Designing a nanobody against an archaeal TATA-box-binding protein

The surface this nanobody covers is a stretch of beta strands and nearby loops, where aromatic and aliphatic side chains mix with charged ones. It belongs to the TATA-box-binding protein of a Hadesarchaea archaeon, and the sequence used here may be a single domain of that protein.

Target: MVVSVTYEGTKFNLEKLATIDGTRYDSENFPGVVYKSELPRAAFLIFSSGKMNCVGVKSIEDAKLAIKRLTRKLRPAW

Starting nanobody: QVQLVESGGGLVQAGGSLKVSCAASGRTSSIYFMAWFRQAPGKEREFVSGIDRDGDTNYADSVKGRFTISRDNTKNTVSLQMDSLKPEDTAVYYCAAYQFRSSGGELSTTPTYWGQGTQVTVSS

In silico complex, binder last:
Amino acid sequence: MVVSVTYEGTKFNLEKLATIDGTRYDSENFPGVVYKSELPRAAFLIFSSGKMNCVGVKSIEDAKLAIKRLTRKLRPAW
Amino acid sequence: QVQLVESGGGLVQAGGSLKVSCAASGRTSSIYFMAWFRQAPGKEREFVSGIDRDGDTNYADSVKGRFTISRDNTKNTVSLQMDSLKPEDTAVYYCAAYQFRSSGGELSTTPTYWGQGTQVTVSS
């Protein structure tokens, strides 16, 4: 299951996001930051445009929880 | 088990336009991002443009405003329209796909599949 969220009026600084533990960023090979959530299990694709794709969740409820937890974790580099 | 086949390359004069296309076949349902890379002689392969399943696009700064990526999900085809071409755009253009695999559980930042490439030559 894929759930997408776009934060209107927000652009992510991917270099700053890449300073957060658990992120992976290789701009030569992918234009976004990747983050893996374990509970609930999910992967995130985070683009400078403010778009975030939550991939691999089993339910909408899990996606909401994963997005909430990730948003809190990324806030310092927002 | 995904095959990517590029087409549409050729010779064009500076200022001209060209469209390259990539057809994906095989187990394509888990592909979440498709992209174009290019490699000029003596240079490293570089990201050009990409598109996700929702149709949202990404571009390298060097091609913004000149290149347009699009996707036809019914044909599993991704195309790159290249306008206002410059000699610096001369390269082999490669189609790439990124696949999420539930076994292993990790989303890679590198492409899973590559095409064979198509030559684009821009003469001055």
């Amino acid at each position: 299951m894929v759930v997408s969220v776009t934060y209107e009026g927000t652009k992510f600084n991917l270099e700053k996001l890449a300073t957060i533990d658990g992120t992976r960023y290789d701009s030569e090979n992918f234009p976004g930051v990747v983050y893996k959530s374990e509970l609930p299990r999910a992967a995130f694709l985070i683009f400078s445009s403010g778009k975030m794709n939550c991939v691999g969740v089993k339910s909408i409820e899990d996606a909401k929880l994963a997005i909430k937890r990730l948003t809190r974790k990324l806030r310092p580099a927002w | 088990q995904v095959q990517l086949v590029e087409s549409g390359g050729g010779l064009v004069q500076a200022g001209g336009s060209l469209k390259v296309s990539c057809a994906a076949s095989g187990r394509t349902s888990s592909i979440y991002f498709m992209a174009w890379f290019r490699q000029a002689p003596g240079k490293e392969r570089e990201f050009v443009s990409g598109i996700d399943r929702d149709g949202d696009t990404n571009y390298a700064d060097s091609v913004k405003g000149r290149f347009t990526i699009s996707r036809d999900n019914t044909k599993n085809t991704v195309s790159l329209q290249m306008d206002s071409l410059k000699p610096e755009d001369t390269a082999v253009y490669y189609c790439a796909a990124y696949q999420f695999r539930s076994s292993g559980g990790e989303l890679s930042t590198t492409p899973t599949y590559w095409g064979q490439g198509t030559q684009v030559t821009v003469s001055s």

Every structure below, and every gain, loss or tie, is computed rather than measured. Residues are numbered sequentially along each chain, not by an antibody scheme. All mutations are in the nanobody, in the loops called CDR1, CDR2 and CDR3. Each design is built on the best one so far, the reference, and compared with it.

1. Problem: What does S102V do, trading a small polar side chain in CDR3 for a branched hydrophobic one? Solution: Computed binding goes up sharply. Serine offers only a backbone hydrogen bond to the target's R41. Valine keeps it, adds another to K36, and packs against R41, A42 and A43, probably giving this patch a nonpolar partner it lacked. Nearby, the nanobody's F100 trades target V55 for F30 and L45, and its L107 gains a backbone hydrogen bond to target R24. This design becomes the reference.

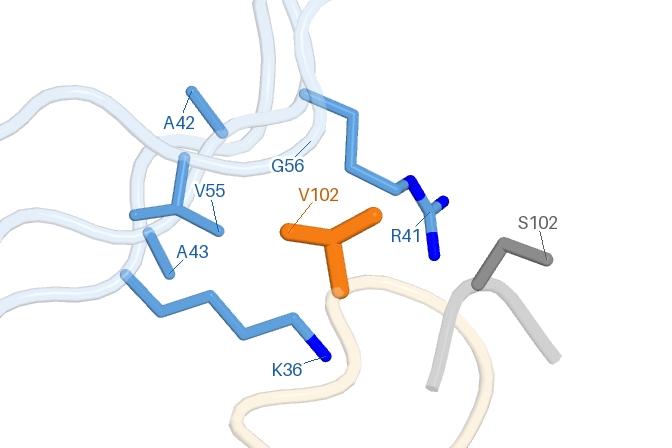
S102V near target K36, R41, A42 and A43, with the old binder laid onto the new pose; close-ups show the old side chain in gray, the new in orange and target residues in blue. Only one of the repeated predictions is pictured each time, with dashes for its possible hydrogen bonds; the description keeps to bonds found in a majority of the models.

2. Problem: How does R53T, which shortens and neutralizes a CDR2 side chain, compare? Solution: It is predicted to improve binding. Arginine has no steady partner on the target, and threonine only grazes its V2, while the nanobody's F100 picks up target V34. These small changes explain little, though shedding a flexible positive charge from a loop facing the target's K51 may help. R53T is carried forward.

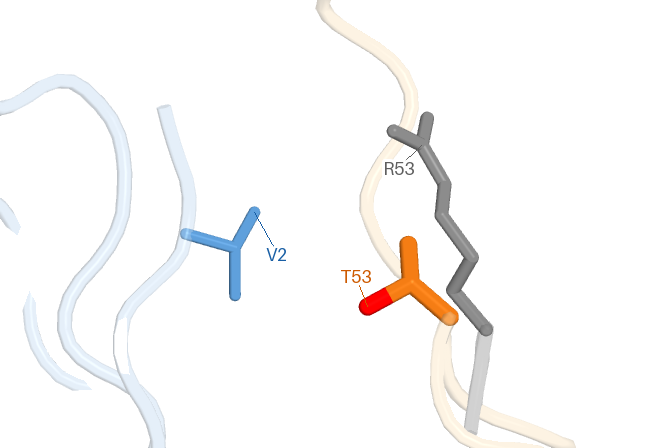
R53T beside target V2.

3. Problem: What comes of D54G+T110K, removing an acid from CDR2 and adding a base to CDR3? Solution: Predicted binding is stronger. That is surprising, since glycine gives up aspartate's hydrogen bond to the target's S4 and its salt bridge with K51. Lysine rests against target N29 as threonine did, and the nanobody's L107 gains contact with target Y35. The contacts offer no clear explanation, and neither mutation can take the credit alone. Both join the reference.

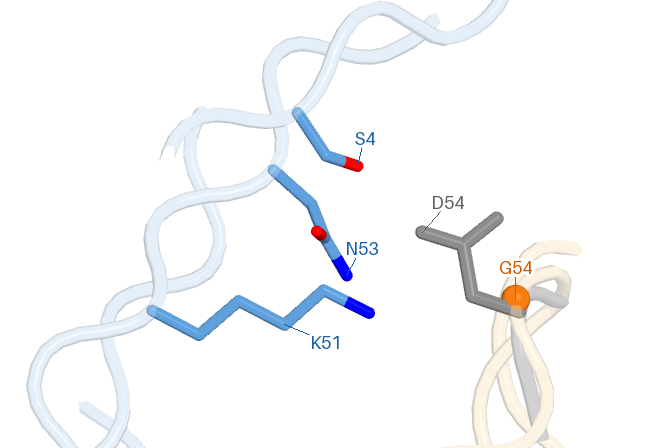
D54G with target S4, K51 and N53.

4. Problem: What happens with L107Y, which puts an aromatic ring in place of a CDR3 leucine? Solution: Computed binding drops steeply. Leucine lies against the target's V34, Y35, K36 and A43, with its backbone hydrogen-bonded to R24. Tyrosine retains only K36 and A43, and the nanobody's F100 slips off target F30, V34 and L45 toward A43 and G56. The longer, rigid side chain seems to fit poorly and disturb its neighbor. Leucine stays.

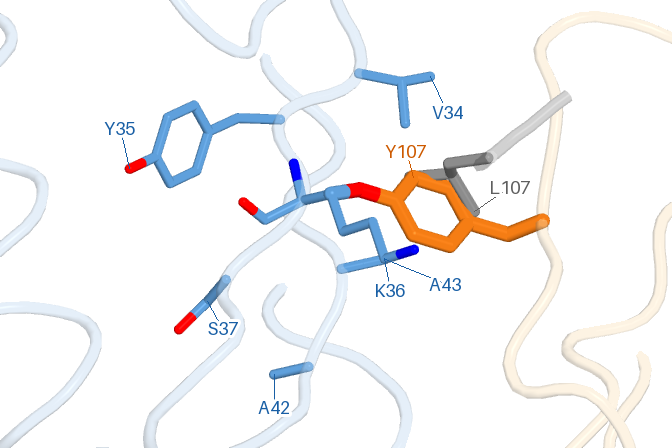
L107Y among target V34, Y35, K36 and A43.

5. Problem: How does Y32W, a larger aromatic in CDR1, fare? Solution: It is predicted to be harmless, with no clear gain. Tryptophan keeps tyrosine's contacts with the target's V2 and V55 and also reaches M1. There is apparently room for the bigger ring, but little reward for it. The reference keeps tyrosine.

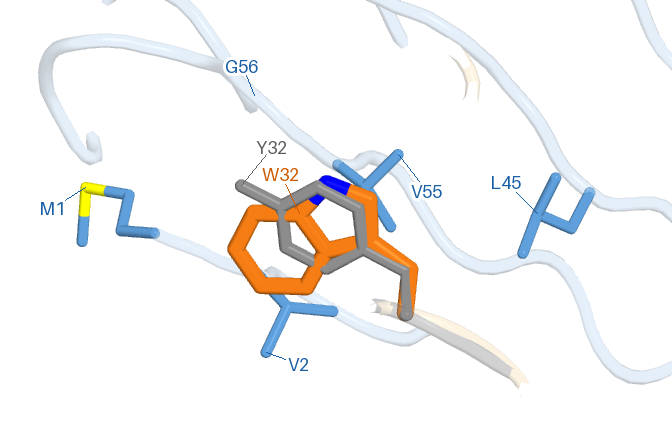
Y32W near target M1, V2 and V55.

6. Problem: What follows from F100A+G105H, shrinking one CDR3 residue and enlarging another? Solution: The calculation strongly disfavors the pair. Alanine loses phenylalanine's hold on the target's F30, V34 and L45. Histidine packs against target K36, R41 and A42 and hydrogen-bonds to R41, but glycine's backbone bond to K36 is gone. The pose shifts, moving the nanobody's Y32 from target V2 and V55 to L45. Either mutation could be responsible, and neither is kept.

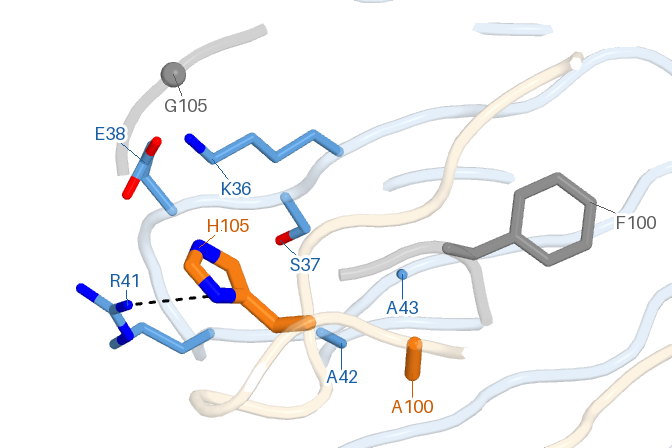
G105H and F100A with target K36, R41, A42 and A43, the old binder laid onto the new pose.

7. Problem: What does V102W do with a much bulkier side chain at this CDR3 position? Solution: Predicted binding is about the same. Tryptophan still touches the target's R41 and A42, adds packing against K36 and E38, and hydrogen-bonds to the backbone of S37. It loses A43 and valine's backbone bonds, although the nanobody's S103 now bonds to target K36. The exchanges appear to balance, suggesting that this site accepts nonpolar groups of quite different sizes. Valine remains.

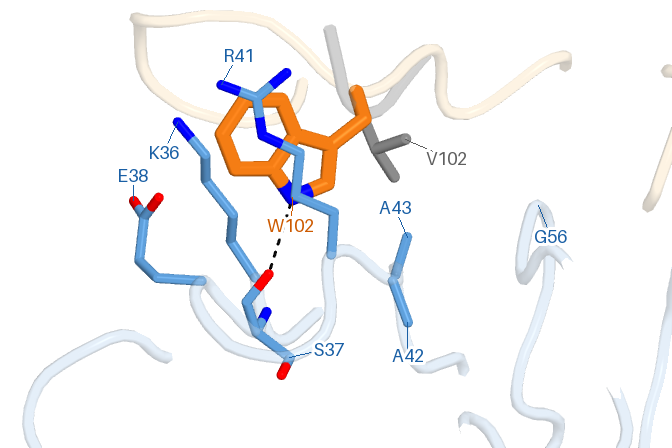
V102W among target K36, S37, E38, R41 and A42.

8. Problem: What is the effect of D56G, which removes an aspartate from CDR2? Solution: Predicted binding is much weaker. Aspartate both packs against the target's K51 and forms a salt bridge with it, whereas glycine scarcely reaches it. With D54 already gone from the nanobody, this lysine may be unable to spare another acidic partner. D56 is retained.

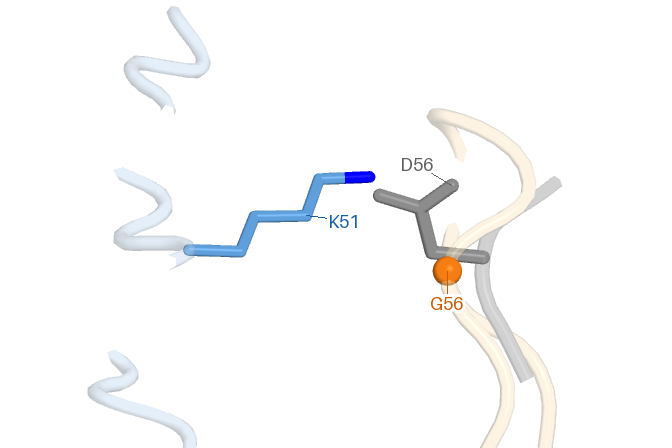
D56G beside target K51.

9. Problem: How does Y98G, stripping a side chain from the start of CDR3, turn out? Solution: It is predicted to be very harmful. Tyrosine packs against the target's F30 and hydrogen-bonds to the backbone of N29. The glycine variant yields no reliable pose, so its contacts cannot be read, but losing both ring and hydroxyl plausibly removes an anchor on this target loop. Tyrosine stays.

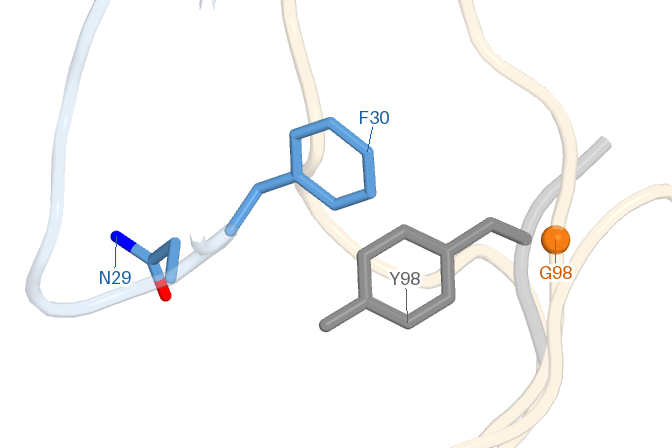
Y98G near target N29 and F30, the variant laid onto the earlier design's pose.

10. Problem: What about F100L, an aliphatic replacement for an aromatic in CDR3? Solution: Computed binding falls a long way. Phenylalanine spans the target's F30, V34 and L45, while leucine touches only V55. The nanobody's Y32 leaves target V2 and V55 for F30 and L45, and its V102 loses the backbone bond to target K36. Hydrophobicity alone seems insufficient here, and the ring's size and flat shape probably matter. The mutation is dropped.

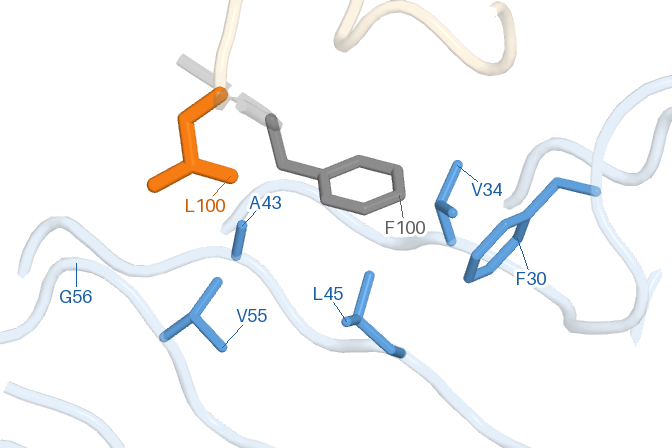
F100L among target F30, V34, L45 and V55.

11. Problem: What does F33I+D52T do, placing beta-branched residues in CDR1 and CDR2? Solution: The combination is predicted to impair binding severely. Isoleucine keeps the target's F30 and finds L45, but loses phenylalanine's contacts with target P31 and F47. Threonine has no lasting contact, where aspartate had a salt bridge with target K51 and a hydrogen bond to N53. Both losses could matter, and this design cannot separate them. The reference is unchanged.

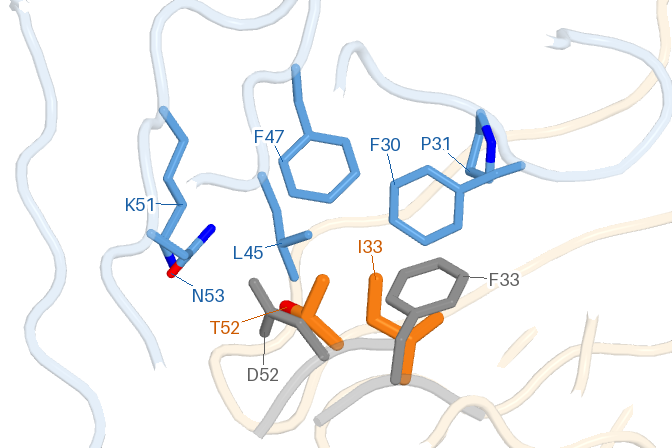
F33I and D52T with target F30, P31, L45, F47, K51 and N53.

12. Problem: How does E106W, exchanging a CDR3 acid for a large aromatic, perform? Solution: It is heavily disfavored by the calculation. In the reference, glutamate lies against the target's R24 and forms a salt bridge with it. Tryptophan packs against target K36 instead, while the nanobody's V102 loses its backbone bond to that lysine and its F100 loses target V34. The missing charge pair and the added bulk may both contribute. E106 stays.

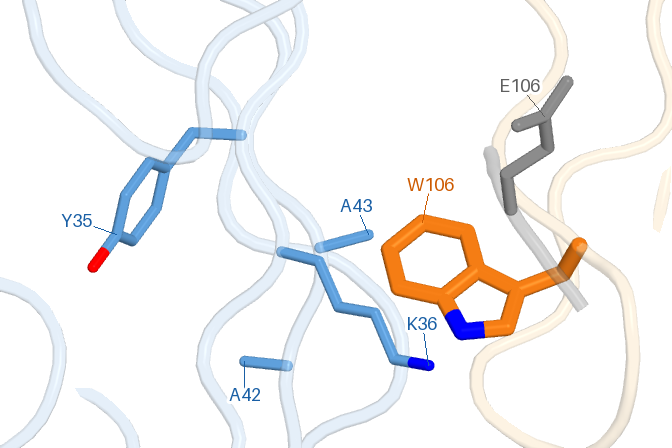
E106W near target Y35, K36, A42 and A43, the old binder laid onto the new pose.

13. Problem: What results from Y32L, a smaller, aliphatic side chain in CDR1? Solution: Computed binding goes down. Leucine holds on to the target's V55 but loses V2, and the nanobody's N58 loses contact with target F47. Since tyrosine and tryptophan both cover V2 and V55 and fare alike, the reach of an aromatic ring is probably useful here. Tyrosine is kept.

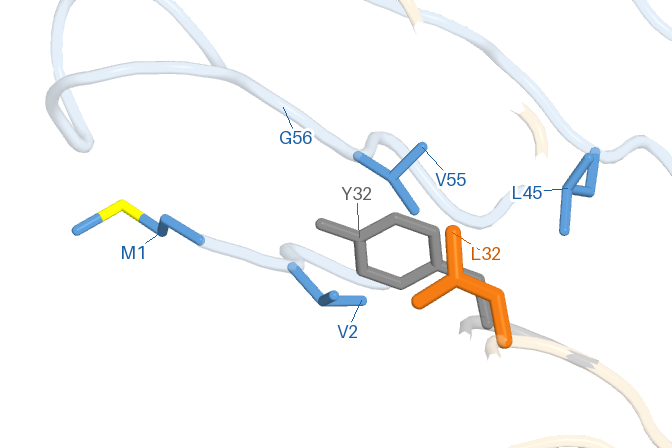
Y32L near target V2 and V55.

14. Problem: What does K110R, swapping one basic residue for another in CDR3, change? Solution: The calculation rates the two about equally. Arginine rests against the target's N29 just as lysine does, so the shape of the charged tip appears to matter little. The reference keeps lysine.

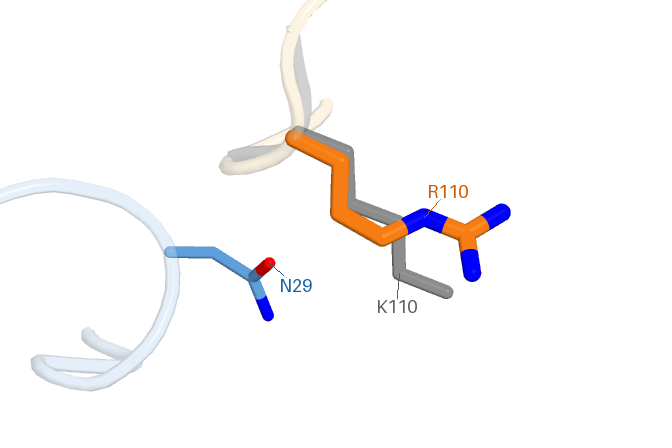
K110R beside target N29.

15. Problem: What happens when G105L adds a hydrophobic side chain to CDR3? Solution: Predicted binding weakens greatly. Glycine's backbone hydrogen bond to the target's K36 disappears, and leucine only brushes K36 and R41. Next door, the nanobody's E106 loses its salt bridge with target R24. Glycine may permit a backbone shape, or a close approach, that larger residues cannot match. It stays in place.

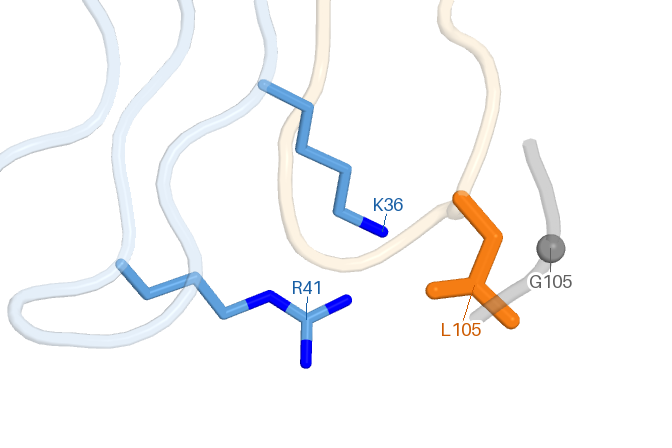
G105L with target K36 and R41.

16. Problem: How does Y32F+G105Y fare, removing a hydroxyl in CDR1 and adding a ring in CDR3? Solution: Computed binding is far lower. Phenylalanine preserves tyrosine's packing against the target's V2 and V55. The new tyrosine at 105 touches target E38, but the backbone bonds from nanobody positions 102 and 105 to target K36 are lost. Given design 15, G105Y is the likelier cause, though the mutations are not separated here. Neither is adopted.

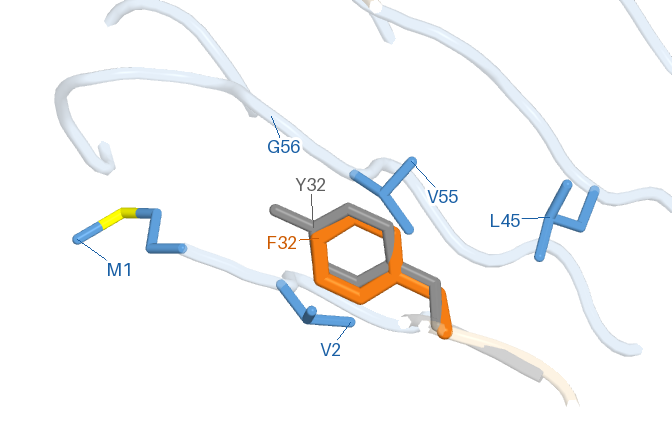
Y32F near target V2 and V55.

17. Problem: What does F33L do, replacing a CDR1 ring with a branched chain? Solution: It is predicted to do serious harm. Phenylalanine nestles against the target's F30, P31 and F47, and with leucine the complex has no trustworthy pose to inspect. An aromatic ring likely suits this cluster of rings better, which also fits the isoleucine result in design 11. Phenylalanine stays.

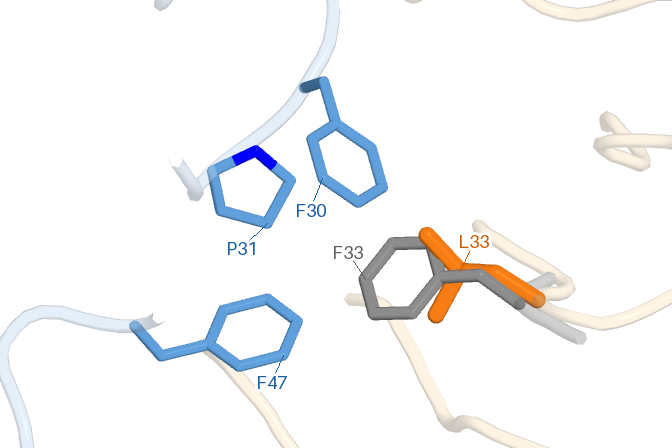
F33L with target F30, P31 and F47.

The best design overall is design 3, carrying R53T+D54G+S102V+T110K. Its predicted binding is much stronger than the starting nanobody's, and its interface is modelled with confidence.

Final nanobody: QVQLVESGGGLVQAGGSLKVSCAASGRTSSIYFMAWFRQAPGKEREFVSGIDTGGDTNYADSVKGRFTISRDNTKNTVSLQMDSLKPEDTAVYYCAAYQFRVSGGELSTKPTYWGQGTQVTVSS

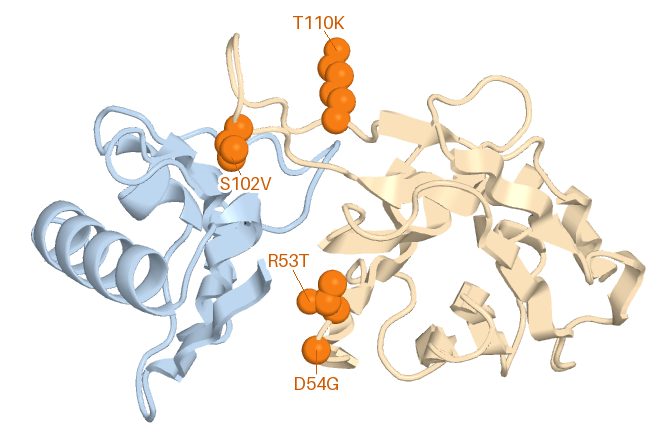
The final complex, with the target in pale blue, the binder in pale orange and side chains that differ from the start as orange spheres.

So what does this target want from a binder? The predictions favor aromatic residues over its hydrophobic surface: the nanobody's F33 against target F30, P31 and F47, its Y98 against target N29 and F30, and its F100 across target F30, V34 and L45. At nanobody position 32, tyrosine or tryptophan covers target V2 and V55.

Further along CDR3, they favor a nonpolar side chain at 102, valine or tryptophan, against target R41 and A42. Glycine at 105 supplies a backbone bond to target K36, and leucine at 107 fits against target V34, Y35, K36 and A43. Acids are favored opposite the target's basic residues, with D56 facing K51 and E106 facing R24. The nanobody's D52 also pairs with target K51, though it is never changed alone. Threonine is preferred to arginine at 53, and lysine and arginine serve equally at 110.

The calculations argue against replacing the interface rings with smaller side chains, adding a side chain at 105, putting a bulky aromatic at 106 or 107, or removing the acid at 56.